Fitting a minibinder to a winged helix-turn-helix regulator

A phenylalanine stood among alanines and leucines on a helix of the target, a winged helix-turn-helix transcriptional regulator from Actinomycetes. A 79-residue minibinder lay across it, making contact mainly through its first and third helices. All structures and changes in binding described here came from prediction, not measurement.

Target sequence: MSGRAVTVAQLLAAAEVFDLLSAPTRLHLVWSLAAGEQDVTTLAERTGVSIPAASQHLAKLKAAGIVTPRREGRRQLYRVTDQRTLAVVDGMLSSISPHGFPAP

Starting binder: MSAEERLARAIARFYARVFPEALDAGEEEFERRGRSFVRRQLEVLRRMGLDLEGLEEFMVAVAMETLRELRRERRRAAQ

The two are predicted to dock like this:
């Protein structure tokens, strides 16, 4: 089975990943999560936004299938589970300073 | 618009948002860097298993036209 066959659905799903990552805060959240699972409080601190704003971004990423929450005690930890998103983030690392993403 | 076109445009808009200063470069550098970024993303997708055979030059062309449009819009907003 060729894993390289492309369908309309695959192309549109990849396009949505690029669309969602075009928001600077969402890109920063996904970058942070690529290094490991984190709860919303830690993500808000790292990205410099309020907890409600981080939650809103995570809800959009979850609805698109990019991140998946799991419960650990009283915490809800998020991780990136979408392989297209991981590939996009990985491809950008070769283009970005080791000091982090450029500011918007 | 086709799915290939939509993806190419999405890559271009992503590039413009992550590296907005690239839109201010001289024309030769703008074209070179934009094409390089787009081709890199297509290669990443190919390594993931998306069979883009025969689509690469079309998608690069669509993405670059999108970037030229965004560059024109940025220049108008700056006057």
């Amino acid at each position: 089975m060729s894993g390289r066959a492309v369908t309309v659905a695959q192309l549109l799903a990849a396009a949505e990943v690029f669309d969602l990552l075009s928001a600077p805060t969402r890109l920063h959240l996904v970058w942070s999560l690529a290094a490991g699972e984190q709860d919303v409080t830690t993500l808000a601190e790292r990205t410099g936004v309020s907890i409600p704003a981080a939650s809103q971004h995570l809800a959009k990423l979850k609805a698109a299938g990019i991140v998946t929450p799991r419960r650990e005690g009283r915490r809800q930890l998020y991780r990136v589970t979408d392989q297209r998103t991981l590939a996009v983030v990985d491809g950008m690392l070769s283009s970005i300073s080791p000091h982090g993403f450029p500011a918007p | 618009m086709s799915a290939e076109e939509r993806l190419a445009r999405a890559i271009a808009r992503f590039y413009a948002r992550v590296f907005p200063e690239a839109l201010d470069a001289g024309e030769e550098e703008f074209e070179r860097r934009g094409r390089s970024f787009v081709r890199r993303q297509l290669e990443v997708l190919r390594r993931m298993g998306l069979d883009l055979e025969g689509l690469e030059e079309f998608m690069v062309a669509v993405a670059m036209e999108t970037l030229r449009e965004l560059r024109r819009e940025r220049r108008r907003a700056a006057q």

Each mutant carried one swap in the binder and was compared with the reference, the best design up to that point.

Leu52Met changed a loop residue that only grazed the target's Leu11. The mutant was predicted to bind about as well as the starting design. Methionine rested more fully against Leu11, but the binder's Arg17 lost a hydrogen bond to the backbone of target Ser22, perhaps offsetting the gain.

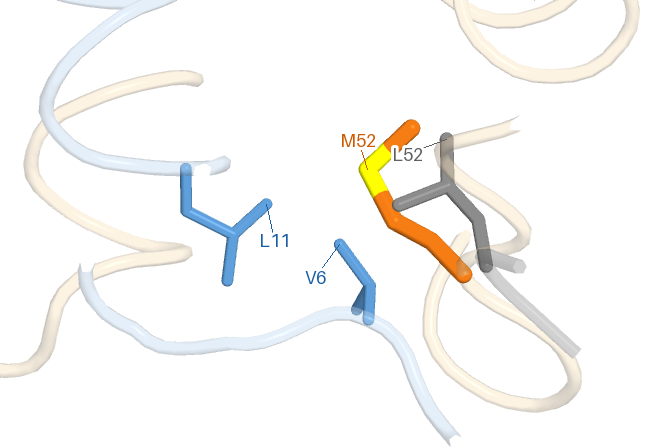
Leu52Met near target Val6 and Leu11, with the old side chain gray, the new one orange and target residues blue. The close-ups each come from a single predicted structure, whose polar contacts are dashed; the text follows the consensus of the predictions, so the two can differ.

Ala10Val enlarged a first-helix residue that lay against the target's Ala15. The swap likely made the binder far looser. No reliable bound arrangement emerged, leaving no contacts to interpret, though a branched side chain may have crowded the closely spaced helices.

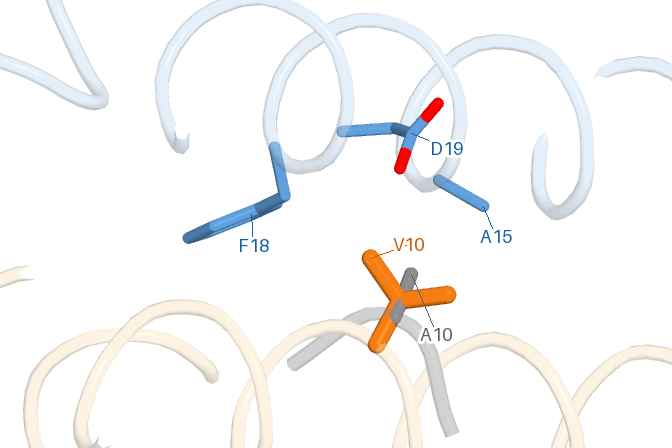
Ala10Val with target Ala15, Phe18 and Asp19.

Phe19Leu replaced a loop ring that touched the target's Ile96 and Pro102. In predicted binding it was an improvement, and the mutant became the reference. Leucine kept only Ile96, but the binder's Phe14, Val18 and Leu45 gained contacts with target Val88, Met92 and Phe18, respectively. The smaller side chain may have let both helices settle closer.

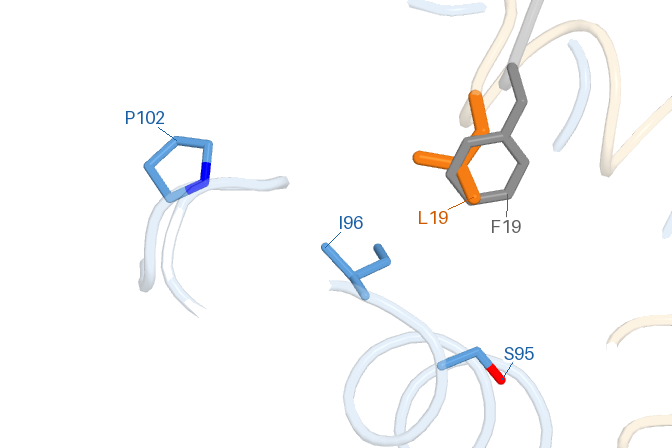
Phe19Leu with target Ser95, Ile96 and Pro102.

Ala10Val was then made in the new reference, where alanine still faced the target's Ala15. With it in place, the binder plausibly bound worse in the model. Valine met target Phe18 and Asp19 instead of Ala15, suggesting that it outgrew the alanine's space and brought nonpolar bulk against a carboxylate.

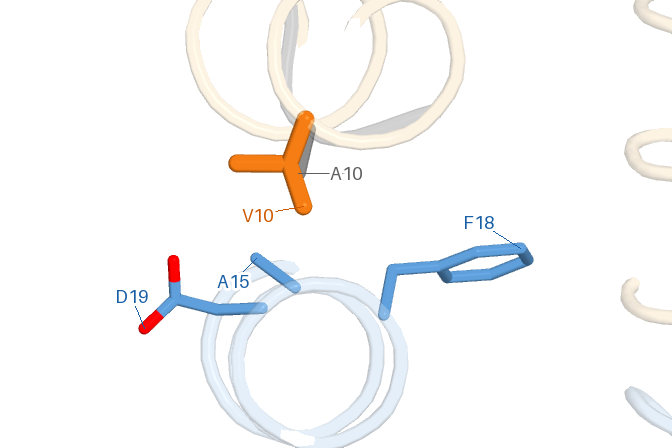
Ala10Val in the Leu19 background, with target Ala15, Phe18 and Asp19.

Met48Glu put a charge on the third helix, where methionine had touched the target's Gln83 and Ala87. The mutant was predicted to bind more tightly and became the reference. Glutamate lay against Arg84 and Ala87, while the binder's Val18 reached target Leu27. Attraction to the positive arginine was a reasonable explanation, although no salt bridge was identified.

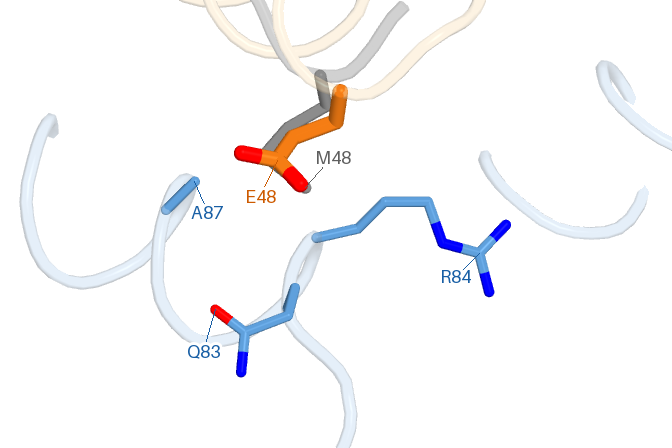
Met48Glu with target Gln83, Arg84 and Ala87.

Asp51Asn removed the charge from a loop residue that skimmed the target's Gly3, Ala5 and Val6. Computationally, this was neither a gain nor a loss. Asparagine touched target Arg4 and hydrogen-bonded to its backbone, but such a bond probably earns little where water competes for the same groups.

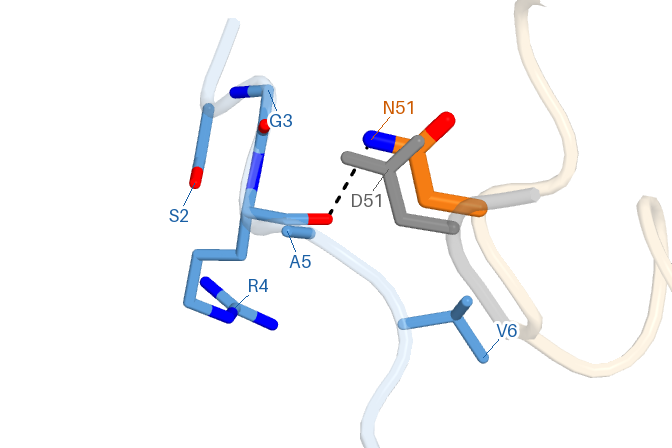
Asp51Asn with target Ser2, Gly3, Arg4, Ala5 and Val6.

Glu21Arg reversed a charge on the second helix, at a position with no lasting target contact. The mutant was predicted to bind far worse. Arginine merely brushed the target's His99, which did not explain the loss; disturbed charge balance in the arginine-rich binder was one possibility.

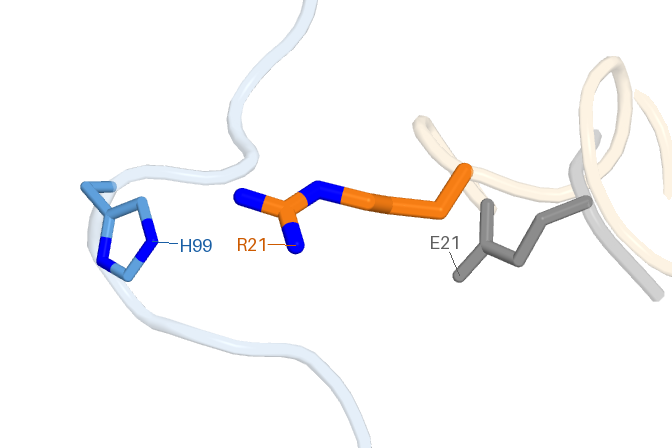
Glu21Arg near target His99.

Gln41Met replaced a polar third-helix side chain that lay on the target's Phe18. The swap likely gave a tighter binder in the model and was carried forward. Methionine kept Phe18 and added Gly91, and the binder's Glu4 picked up target Leu11. A flexible, nonpolar chain presumably suited the ring and the opening over the glycine better than an amide, which is costly to strip of water.

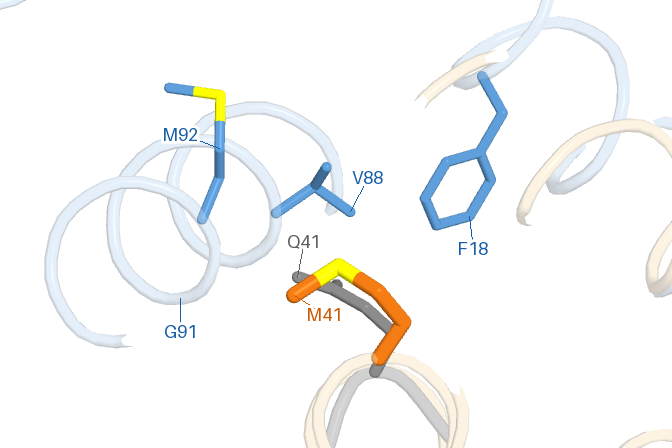
Gln41Met with target Phe18, Val88, Gly91 and Met92.

Phe14Glu exchanged a first-helix ring surrounded by the target's Phe18, Leu21, Leu27, Val88 and Met92. In predicted binding it was a large step backward. The mutant could not be placed on the target with confidence, probably because a carboxylate would neither fill this oily pocket nor find a partner for its charge.

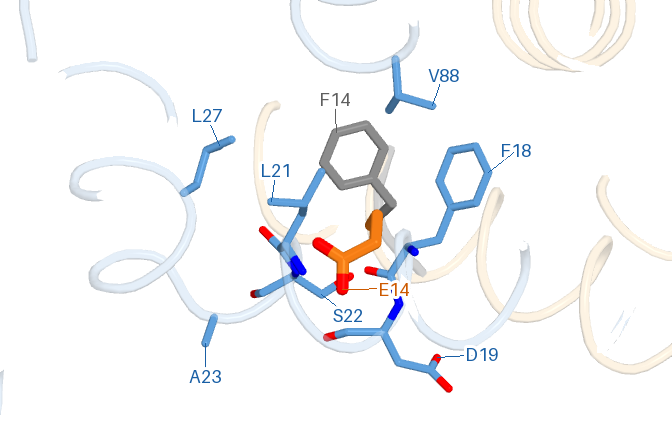
Phe14Glu, laid onto the reference pose, with target Phe18, Asp19, Leu21, Ser22, Ala23, Leu27 and Val88.

Leu52Ala shortened the loop residue that glanced off the target's Leu11. Predicted binding stayed about the same. Alanine lightly touched target Val6, and nearby contacts were both gained and lost. With leucine, methionine and alanine all comparable, this position seemed to contribute little.

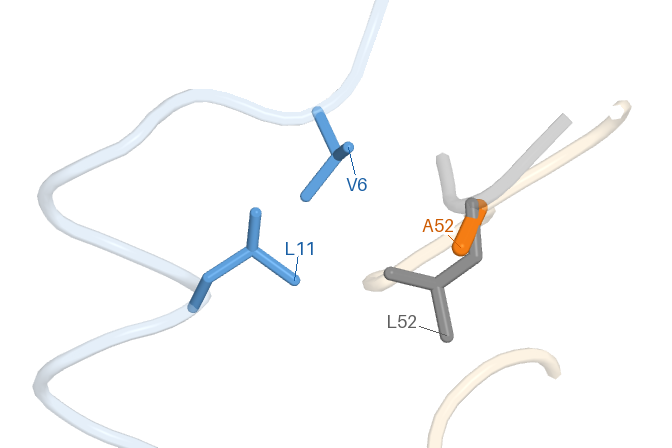
Leu52Ala with target Val6 and Leu11.

Leu19Val trimmed the loop side chain resting on the target's Ile96. The modelled binder was neither appreciably tighter nor looser, so leucine stayed. Valine still reached Ile96, suggesting that either aliphatic residue could supply this contact without the bulk of the original ring.

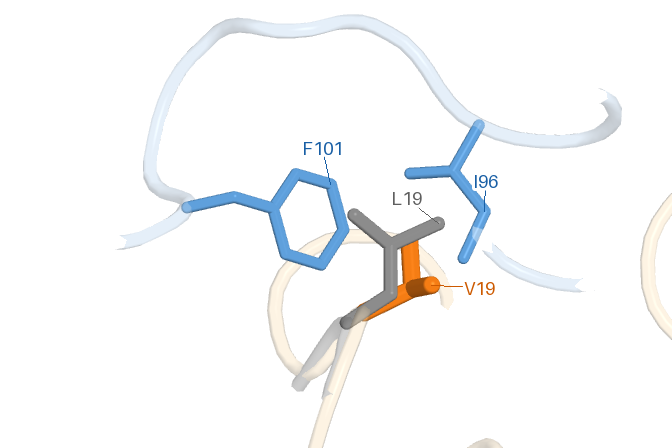
Leu19Val with target Ile96 and Phe101.

Ala10Phe placed a ring where alanine met the target's Ala15. This was a step backward in predicted binding. Phenylalanine touched Ala15 and Asp19, while the binder's Glu4 lost target Leu11. As with valine, extra bulk beside the aspartate probably kept the first helix from seating well.

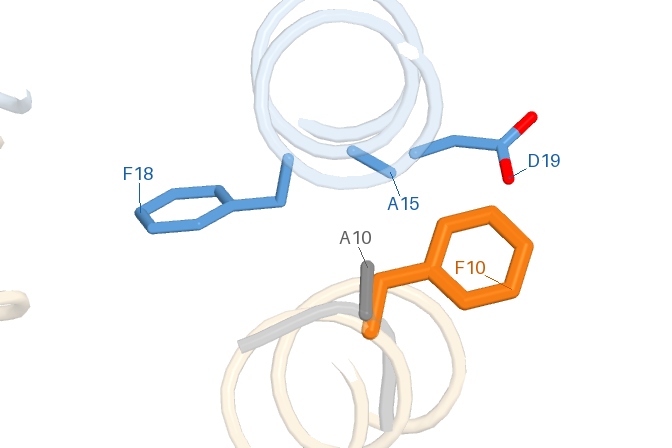
Ala10Phe with target Ala15, Phe18 and Asp19.

Arg6Leu changed a first-helix residue in faint contact with the target's Leu12 and Ala15. The mutant was expected to bind much like the reference. Leucine touched the same pair just as lightly, apparently too far out on the rim for its nonpolar surface to help.

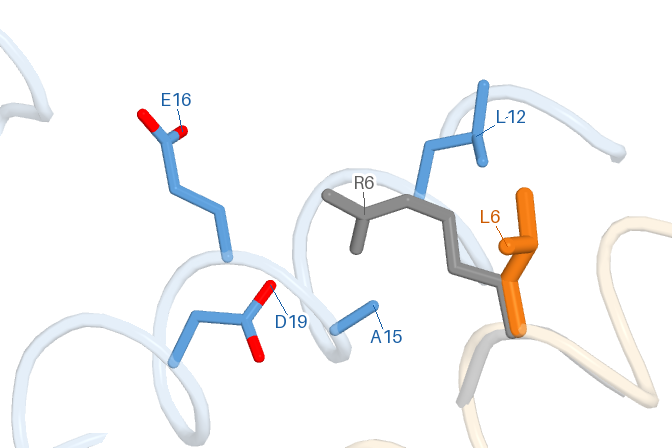
Arg6Leu with target Leu12, Ala15, Glu16 and Asp19.

Glu48Ile removed the acid lying against the target's Arg84 and Ala87. The predicted result was a looser binder. Isoleucine kept both partners, but the binder's Val18, Val44 and Leu45 lost target Met92, Val88 and Arg84, respectively. Both nonpolar residues tested here trailed glutamate, supporting the inference that its charge mattered.

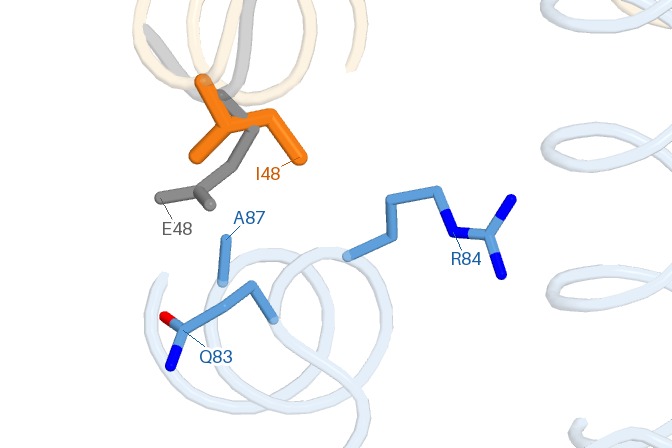
Glu48Ile with target Gln83, Arg84 and Ala87.

Phe14Arg put a positive charge in place of the ring enclosed by target Phe18, Leu21, Leu27, Val88 and Met92. Predicted binding took a large step backward. As with glutamate, the model found no convincing complex, so the pocket appeared to reject charge of either sign.

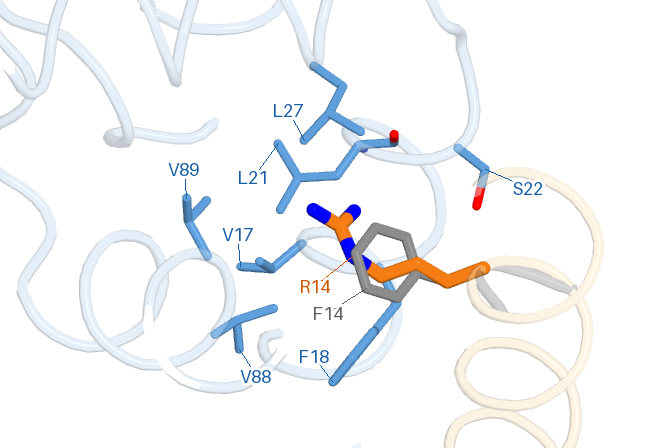
Phe14Arg, laid onto the reference pose, with target Val17, Phe18, Leu21, Ser22, Leu27, Val88 and Val89.

Ile11Phe enlarged a first-helix residue that leaned on the target's Phe18. The mutant was predicted to bind far worse. The new ring still touched Phe18, but despite small gains elsewhere, the binder's Phe14 lost target Leu27 and its Phe37 lost Met92 and Ser95. The added volume may have pushed these neighbours out of position.

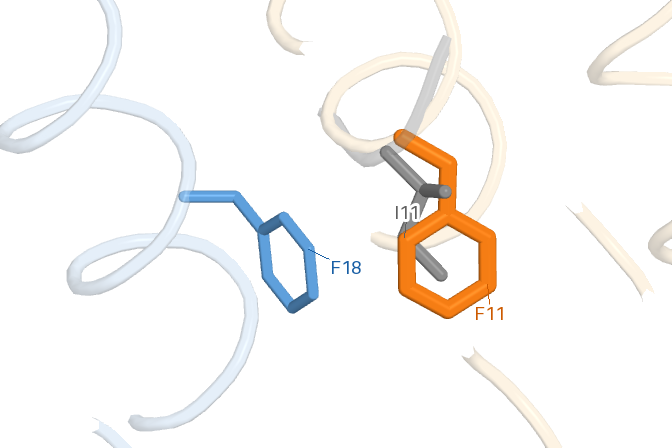
Ile11Phe with target Phe18.

The best design overall was Phe19Leu+Gln41Met+Met48Glu. It had a confidently modelled interface and was predicted to bind far better than the starting binder.

Final binder: MSAEERLARAIARFYARVLPEALDAGEEEFERRGRSFVRRMLEVLRREGLDLEGLEEFMVAVAMETLRELRRERRRAAQ

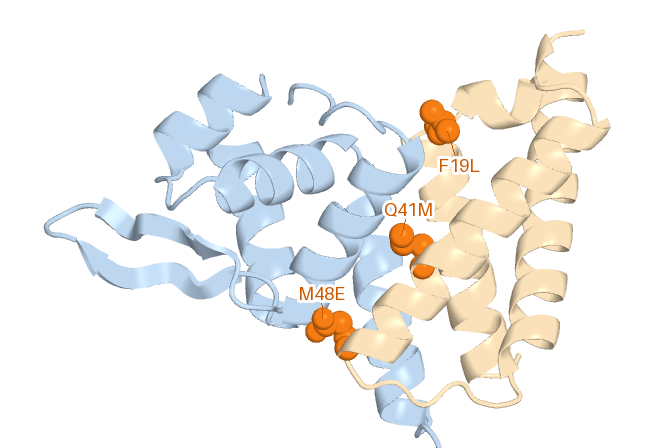
The final complex, with the target pale blue, the binder pale orange and side chains that differ from the start shown as orange spheres.

The predictions favored a closely fitted nonpolar cover for the target's Phe18, supplied by the binder's Leu7, Ile11, Phe14, Met41 and Leu45, although Leu7 and Leu45 were never varied. Within it, they favored phenylalanine at 14 to fill the pocket, isoleucine over a ring at 11, and methionine over glutamine at 41. Around it, they favored alanine at binder position 10 opposite target Ala15, leucine or valine at 19 against target Ile96, and glutamate at 48 beside target Arg84. Binder positions 6, 51 and 52 tolerated the swaps tried without benefit. The changes to avoid were charge at 14, added bulk at 10 or 11, a nonpolar residue at 48 and, for reasons the contacts left unclear, arginine in place of Glu21.